The starting design is an antibody Fv set against a bacterial GIY-YIG domain-containing protein. Its heavy chain covers a target helix and reaches the C-terminal tail, while its light chain rests against a neighboring loop and strand. All structures and binding changes here come from a computational model, not from measurement.

Target: MKKGRKREWAVYILRCGDGSLYTGIAKDVAARVERHRRGKGAAYTRTHLPVRLVYQEPRRTRSSALIREAQIKRMSRSSKKKMICGRYAGIDKIQN

Starting Fv: VH: QITLKESGPTLVKPTQTLTLTCTVSGFSLTKRAVHWIRQPPGKALEWLGVIYIAGDSEYNAAFMSRLTITKDNSKNQVVLTMNNMDPVDTATYYCARESLVFYGFDYWGQGTLVTVSS VL: DIQMTQSPSSLSASVGDRVTITCKASQDIMEFLAWYQQKPGKAPKLLIYDASTLQTGVPDRFSGSGYGTDFTFTISSLQPEDIATYFCQQLKKLPYTFGQGTKLEIK

Predicted starting complex, target first:
């Protein structure tokens, strides 16, 4: 039996130029965030540049990432902000 | 420990081609864009260009005709090539890493002085 | 290209003084401005990003403010180790352009 799979997916949140929050999933968050910052990402982020990564949470599978994305999108803005602030240590690791 | 280090010739003659290598450590070129910046003696910093995570590059229009930036992710190397060097190109050349979570260059190499002279 | 105009070009102050440097963008750059410190013979060091956010490990005597086109960098109480050239950089739009720098000296 093979060893368990790496966490290949992540859910991430961008803060947009107008202060709004954008939630997405990706296998490679760094490459996806770069695409957003260049204006080559989603239609929403293209019209709300500049953007910056404020949250990342690894997930094992695409299905797990999609479920978590949906949960985050249903959260209130204040709950999202609290979650984002509590995970600054994770964002610091992404910086490295 | 995150580091970037520029290497290459310190003296080139006019019309020659400059090739500089930025060797990175402590992070992956698949996770961060790298920029080249230069500083002529006593003058302001000038942004030259960037190589993106995806592997494509963008250049300052003032240098676009003679500037190429490439990378080899497996060697942790970013390479700047600048054709047709002139004495006005004398400067300290830096590579720097772009942050992912804010807009700014969070780590810089020590720089290398390139003198262009006969 | 977005031009960054920095003033003053040089500044002499005493230890303990409050030092203020300004940076003006030729067009709206929102908060996408960074401040760097460069000591002689050394690479630039990021002090402040997003106009007002201190980089990790930077002393809190350094601060920044501004939005749009007018930005201010402040050292609240100058220390001997703060001798350096300081410059701003806009990161709103390529090419990312820099101010010409302010050389700070101690009297």
């Amino acid at each position: 039996m093979k060893k368990g799979r790496k966490r290949e997916w992540a859910v991430y949140i961008l803060r947009c130029g107008d202060g709004s929050l954008y939630t997405g999933i990706a296998k490679d968050v760094a490459a996806r965030v770069e695409r957003h910052r260049r204006g080559k990402g989603a239609a929403y982020t293209r019209t709300h540049l500049p953007v910056r990564l404020v949250y990342q949470e690894p997930r094992r599978t695409r299905s797990s990432a999609l479920i978590r994305e949906a949960q985050i999108k249903r959260m209130s803005r204040s709950s999202k902000k609290k979650m984002i602030c509590g995970r600054y240590a994770g964002i610091d690791k992404i910086q490295n | 420990q995150i580091t970037l280090k520029e290497s290459g010739p310190t003296l080139v003659k006019p019309t020659q081609t400059l090739t500089l290598t930025c060797t990175v450590s402590g992070f992956s070129l698949t996770k961060r864009a790298v920029h080249w910046i230069r500083q002529p003696p006593g003058k302001a910093l000038e942004w030259l260009g960037v190589i993106y995570i995806a592997g494509d590059s963008e250049y300052n229009a003032a240098f676009m005709s003679r500037l190429t930036i490439t990378k080899d992710n497996s060697k942790n190397q970013v390479v700047l090539t600048m054709n047709n060097m002139d004495p006005v190109d004398t400067a300290t050349y830096y590579c720097a890493r772009e942050s992912l979570v804010f807009y700014g260059f969070d780590y810089w190499g020590q720089g290398t002085l390139v003198t262009v002279s006969s | 290209d977005i031009q960054m105009t920095q003033s003053p070009s040089s500044l002499s102050a005493s230890v303990g003084d409050r030092v203020t440097i300004t940076c003006k963008a030729s067009q709206d750059i929102m908060e996408f401005l960074a401040w760097y410190q460069q000591k002689p013979g050394k690479a630039p060091k990021l002090l402040i990003y997003d106009a007002s956010t201190l980089q990790t490990g930077v002393p809190d005597r350094f601060s920044g403010s501004g939005y749009g086109t007018d930005f201010t960098f402040t050292i609240s109480s100058l220390q001997p180790e703060d001798i350096a050239t300081y410059f701003c950089q806009q990161l709103k739009k390529l090419p990312y352009t820099f101010g010409q720098g302010t050389k700070l000296e101690i009297k």

Numbering is sequential along each chain, and residues without a chain label belong to the target. Heavy-chain Y52, I53 and A54 in CDR-H2 gather around E34 on the helix. In CDR-H3, heavy-chain L100 lies against A30 and V33, and heavy-chain Y103 against R37, P50 and V51. Acidic side chains meet the target's arginines: heavy-chain E98 pairs with R37, heavy-chain D56 with R38, and light-chain E31 and D50 with R52. Each step is compared with the parent, meaning the best design so far.

Step 1 combines heavy-chain R32E, Y52W and I53R, and is predicted to destabilize the complex severely. In the parent, the arginine hydrogen-bonds to the backbone of I94 and Q95, while the tyrosine and isoleucine cover the helix. The variant cannot be placed reliably, so no single substitution can be blamed.

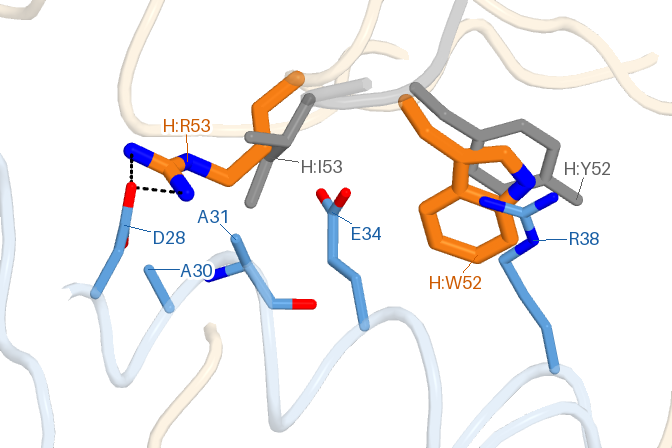
Heavy-chain I53R and Y52W near target D28, A30, A31, E34 and R38, with old side chains gray, new ones orange and target residues blue. In every panel, a dashed line is a polar contact in that particular model; some don't hold up in repeat predictions, and the text doesn't count them.

Step 2, light-chain S52K, is expected to help and is carried forward. Neither serine nor lysine at this CDR-L2 position keeps hold of the target. A salt bridge appears elsewhere, between heavy-chain E58 and R38, but the contacts do not show how the lysine would cause it.

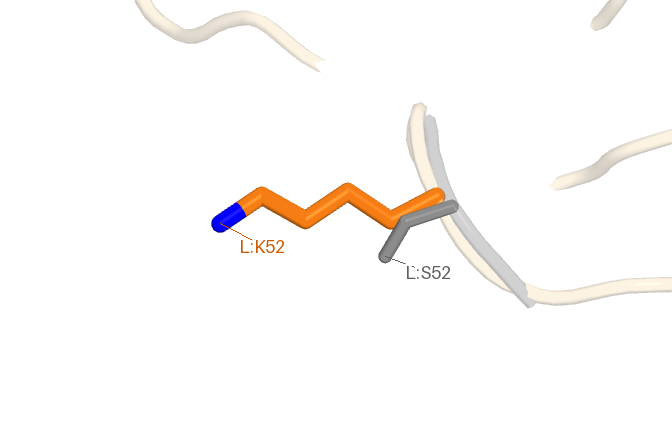
Light-chain S52K, with no target residue near enough to draw.

Step 3 makes heavy-chain D56E, L100E and F102Y, and predicted binding is greatly reduced. The original aspartate pairs with R38, and the other two positions hydrogen-bond to R37 through their backbones. No trustworthy arrangement emerges for the variant. Putting a charge where leucine touches A30 and I94 is a plausible cost, though it is not tested alone.

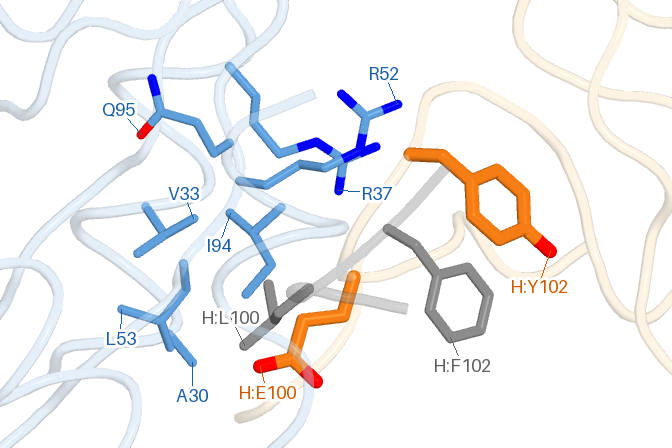
Heavy-chain L100E and F102Y amid target A30, V33, R37, L53 and Q95.

In step 4, heavy-chain I53L is predicted to be very harmful. Both isomers sit against A30, A31 and E34 and keep the backbone hydrogen bond to E34, so the contacts leave the loss unexplained. Perhaps isoleucine's branching close to the backbone fits this helix face better.

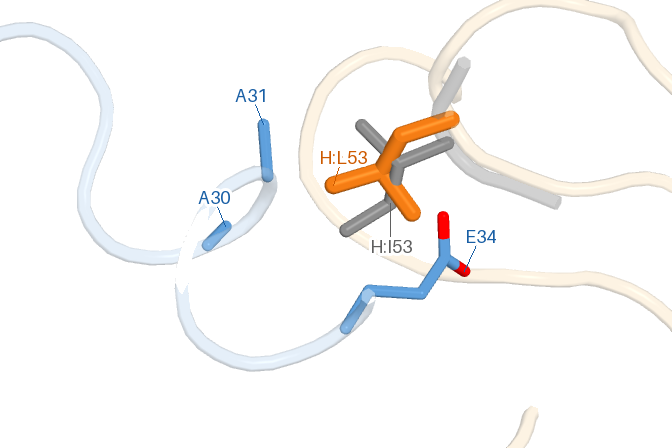
Heavy-chain I53L against target A30, A31 and E34.

With heavy-chain T30N in step 5, predicted binding is essentially unchanged, and the parent stays. Either small polar residue only grazes D28 from CDR-H1, which suggests little is at stake in this exchange.

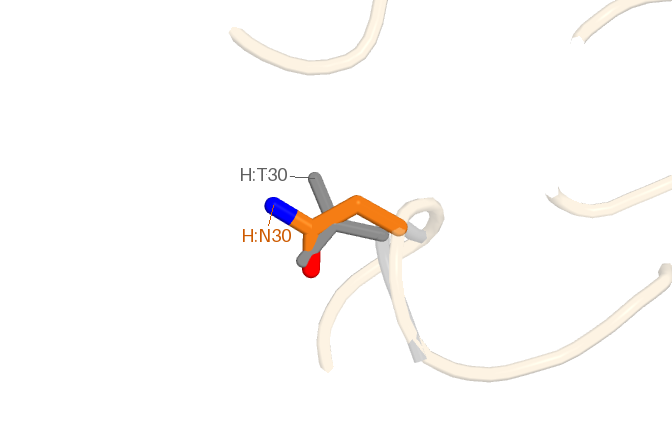
Heavy-chain T30N, with no target residue within drawing range.

Step 6, heavy-chain Y52L, is expected to hurt. Leucine still contacts E34 and R38, but R38 loses its salt bridges to heavy-chain D56 and E58 and pairs with heavy-chain E98 instead. The broad tyrosine ring may support that arginine better than an aliphatic side chain can.

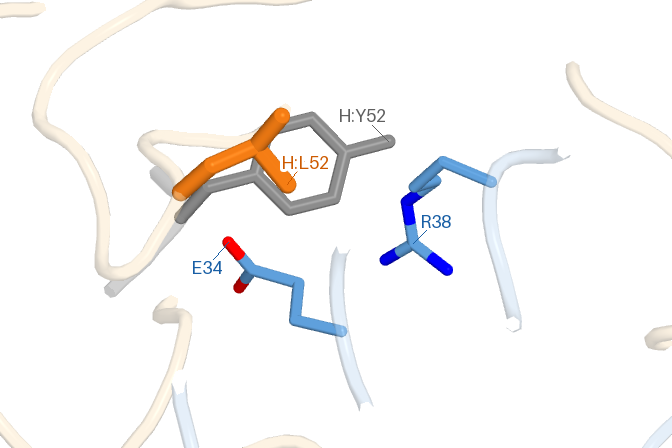
Heavy-chain Y52L beside target E34 and R38.

Step 7 introduces heavy-chain R32Y, which is predicted to stabilize the complex and joins the parent. Tyrosine gives up arginine's hydrogen bonds to the tail backbone but still leans on Q95. Nearby, heavy-chain K31 trades its D28 salt bridge for a backbone hydrogen bond to Q95, and heavy-chain L100 gains contact with V33 and E34. The closer packing seems to outweigh the lost polar interactions.

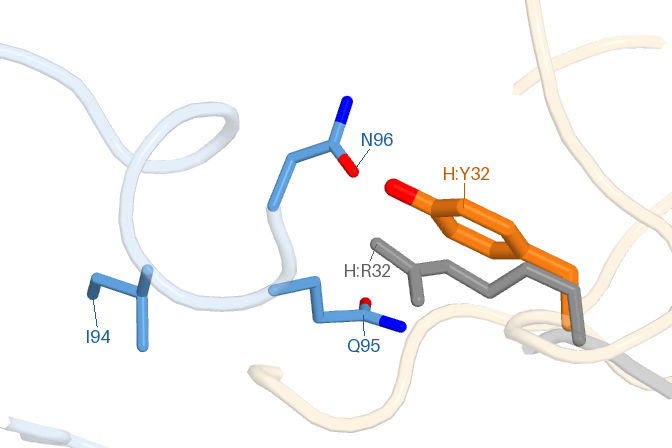
Heavy-chain R32Y next to target I94, Q95 and N96.

Step 8 combines heavy-chain V34I with light-chain M30I and Y96R. Predicted binding is improved, and all three are kept. Light-chain position 30 goes from resting on P50 to just brushing L49 and P50, while the other two have no lasting target contact before or after. The contacts do not account for the gain, and the credit cannot be divided.

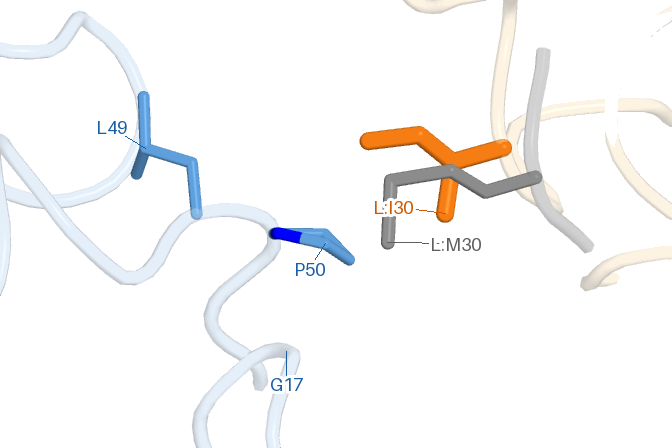
Light-chain M30I near target G17, L49 and P50.

Heavy-chain S99R, in step 9, is predicted to destabilize the complex strongly. Arginine gains a salt bridge to D92 but drops serine's hydrogen bond to Q95. Heavy-chain F102 also loses its backbone bond to R37, heavy-chain E58 lets go of R38, and light-chain R96 ends up near the like-charged R37. The long side chain apparently disturbs more than its new ion pair repays.

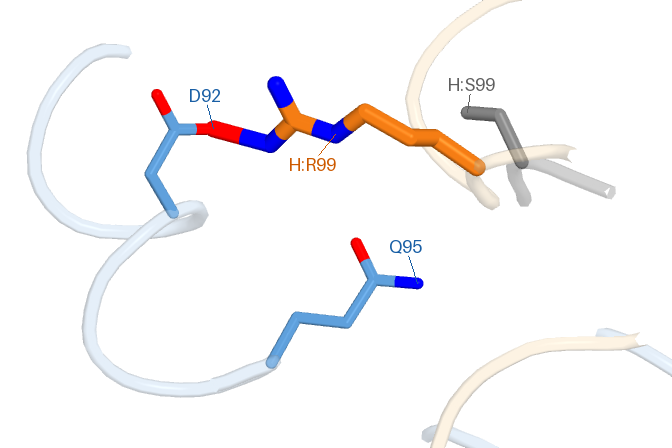
Heavy-chain S99R with target D92 and Q95.

Step 10 puts heavy-chain Y32F and S99R together with light-chain Y49F, and is expected to hurt badly. The parent's tyrosines touch Q95 and I91 respectively, but the variant's position is too uncertain to read contacts from. Step 9 makes the arginine the natural suspect, leaving the effect of removing the hydroxyls unknown.

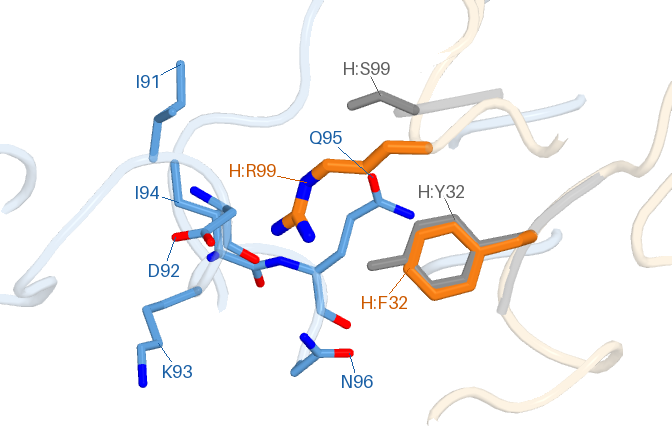
Heavy-chain S99R and Y32F overlaid on the parent's pose, beside target I91 through N96.

Step 11 tries heavy-chain Y52L, A54R and Y103V, and predicted binding is sharply reduced. There is no dependable model of this complex. The leucine is already unfavorable alone, arginine may crowd the backbone contact with E34, and valine is probably too short to span R37 and P50 through R52 as tyrosine does.

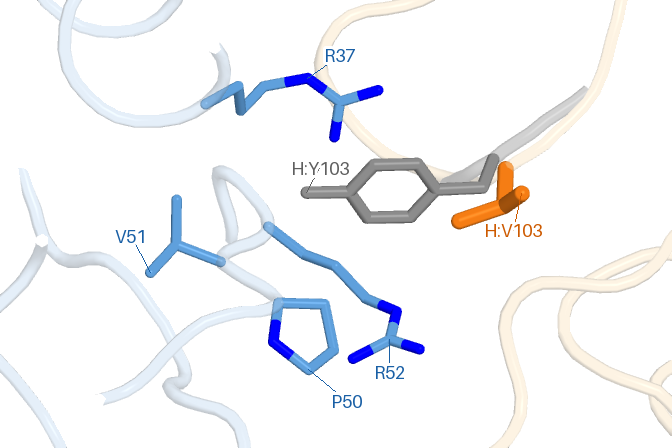
Heavy-chain Y103V overlaid on the parent's pose, with target R37, P50, V51 and R52.

In step 12, heavy-chain L100I is predicted to be harmful. The parent's leucine nestles among A30, V33, E34 and Q95, while its backbone hydrogen-bonds to R37, L53 and Q95. Isoleucine retains only the A30 contact and the R37 bond, suggesting that hydrophobicity is not enough without the matching shape.

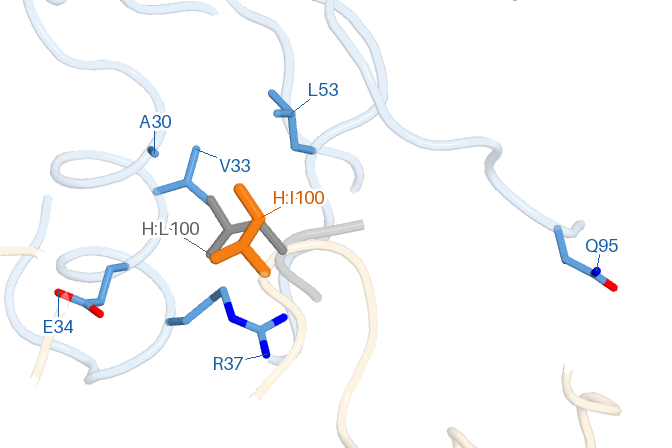
Heavy-chain L100I among target A30, V33, E34, R37, L53 and Q95.

Step 13, heavy-chain L100F, is predicted to destabilize the complex too. The ring touches A30 and L53, but the backbone hydrogen bonds at this position disappear. With both an isomer and a larger residue faring worse, leucine's shape may be what seats the loop closely enough to form the full set.

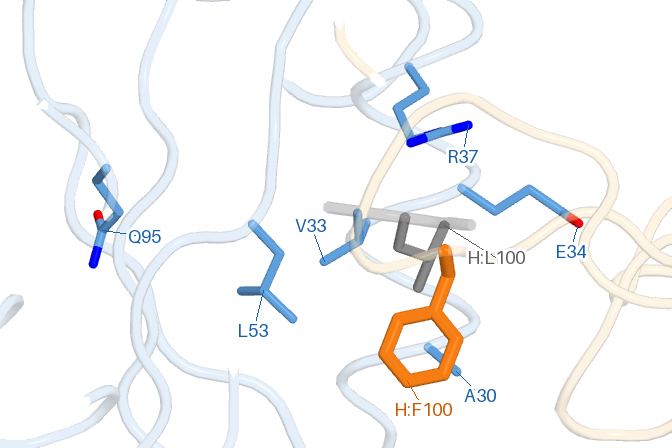
Heavy-chain L100F among target A30, V33, E34, R37, L53 and Q95.

Step 14 makes heavy-chain Y52A, which is expected to hurt a great deal. Alanine hardly reaches E34 and R38, and heavy-chain A54 loses its backbone bond to E34. Together with the milder loss for leucine, this suggests that the site needs a large, flat surface.

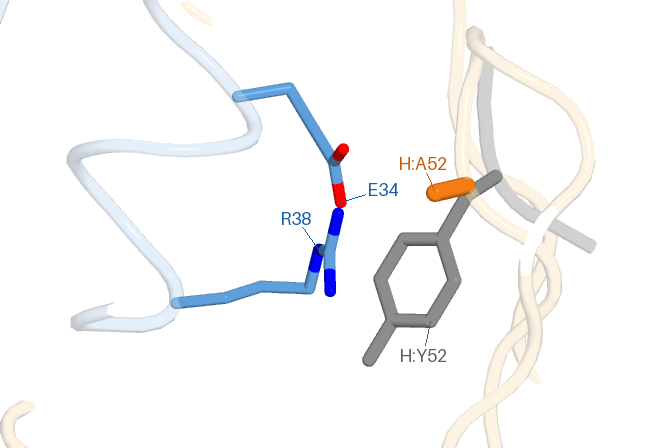
Heavy-chain Y52A beside target E34 and R38.

Step 15 combines heavy-chain S99D and F102Q with light-chain Y49W, and predicted binding is reduced. Both heavy-chain positions keep their backbone bonds to R37, but the Fv shifts. Q95 loses its hydrogen bonds to heavy-chain positions 31, 99 and 100, along with its contact with heavy-chain Y32. The framework tryptophan only skims R52, where tyrosine lay against I91. A looser hold on the tail is a likely explanation, though it cannot be assigned to one substitution.

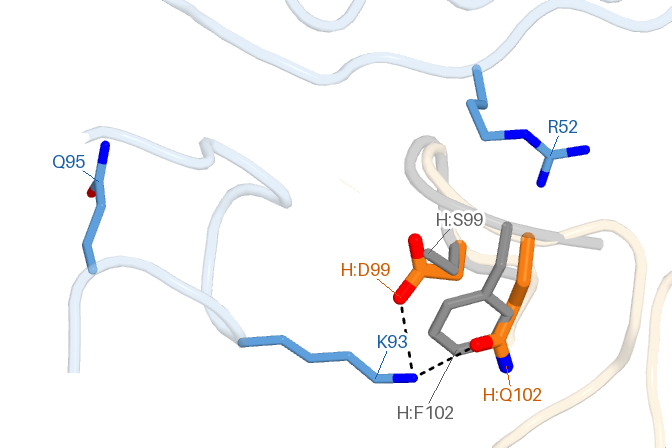
Heavy-chain F102Q and S99D near target R52, K93 and Q95.

The best design overall is the one from step 8, carrying heavy-chain R32Y and V34I and light-chain M30I, S52K and Y96R. Its predicted binding is greatly improved over the start, and its interface is modelled with confidence.

Final Fv: VH: QITLKESGPTLVKPTQTLTLTCTVSGFSLTKYAIHWIRQPPGKALEWLGVIYIAGDSEYNAAFMSRLTITKDNSKNQVVLTMNNMDPVDTATYYCARESLVFYGFDYWGQGTLVTVSS VL: DIQMTQSPSSLSASVGDRVTITCKASQDIIEFLAWYQQKPGKAPKLLIYDAKTLQTGVPDRFSGSGYGTDFTFTISSLQPEDIATYFCQQLKKLPRTFGQGTKLEIK

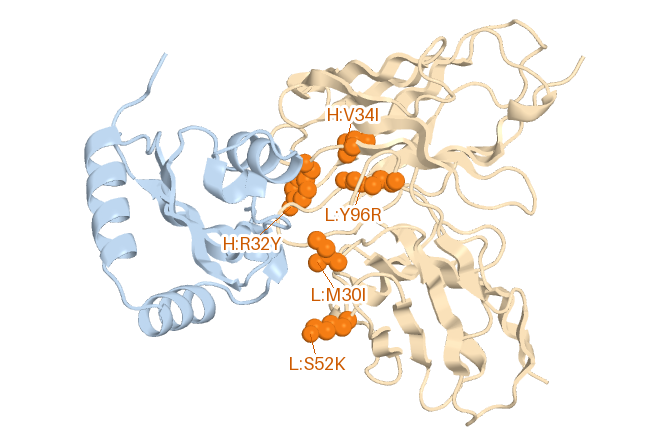
The whole final complex, with the target pale blue, the binder pale orange and side chains that differ from the start as orange spheres.

Against the target helix, the predictions favor closely fitted side chains: tyrosine at heavy-chain 52 over E34 and R38, isoleucine at heavy-chain 53 over A30 and A31, and leucine at heavy-chain 100. At the tail, they prefer tyrosine to arginine at heavy-chain 32, and a small serine to arginine at heavy-chain 99, both meeting Q95. The favored design also keeps heavy-chain Y103 across R37 and P50, light-chain Y49 on I91, and acidic partners for R37, R38 and R52, although none of these is varied alone. Light-chain S52K and the step 8 trio are worth retaining, even though their predicted benefit looks indirect.

The predictions argue against shrinking heavy-chain Y52, treating leucine and isoleucine as interchangeable at heavy-chain 53 or 100, and adding bulk or charge to CDR-H3 at the expense of its hydrogen bonds to R37 and Q95.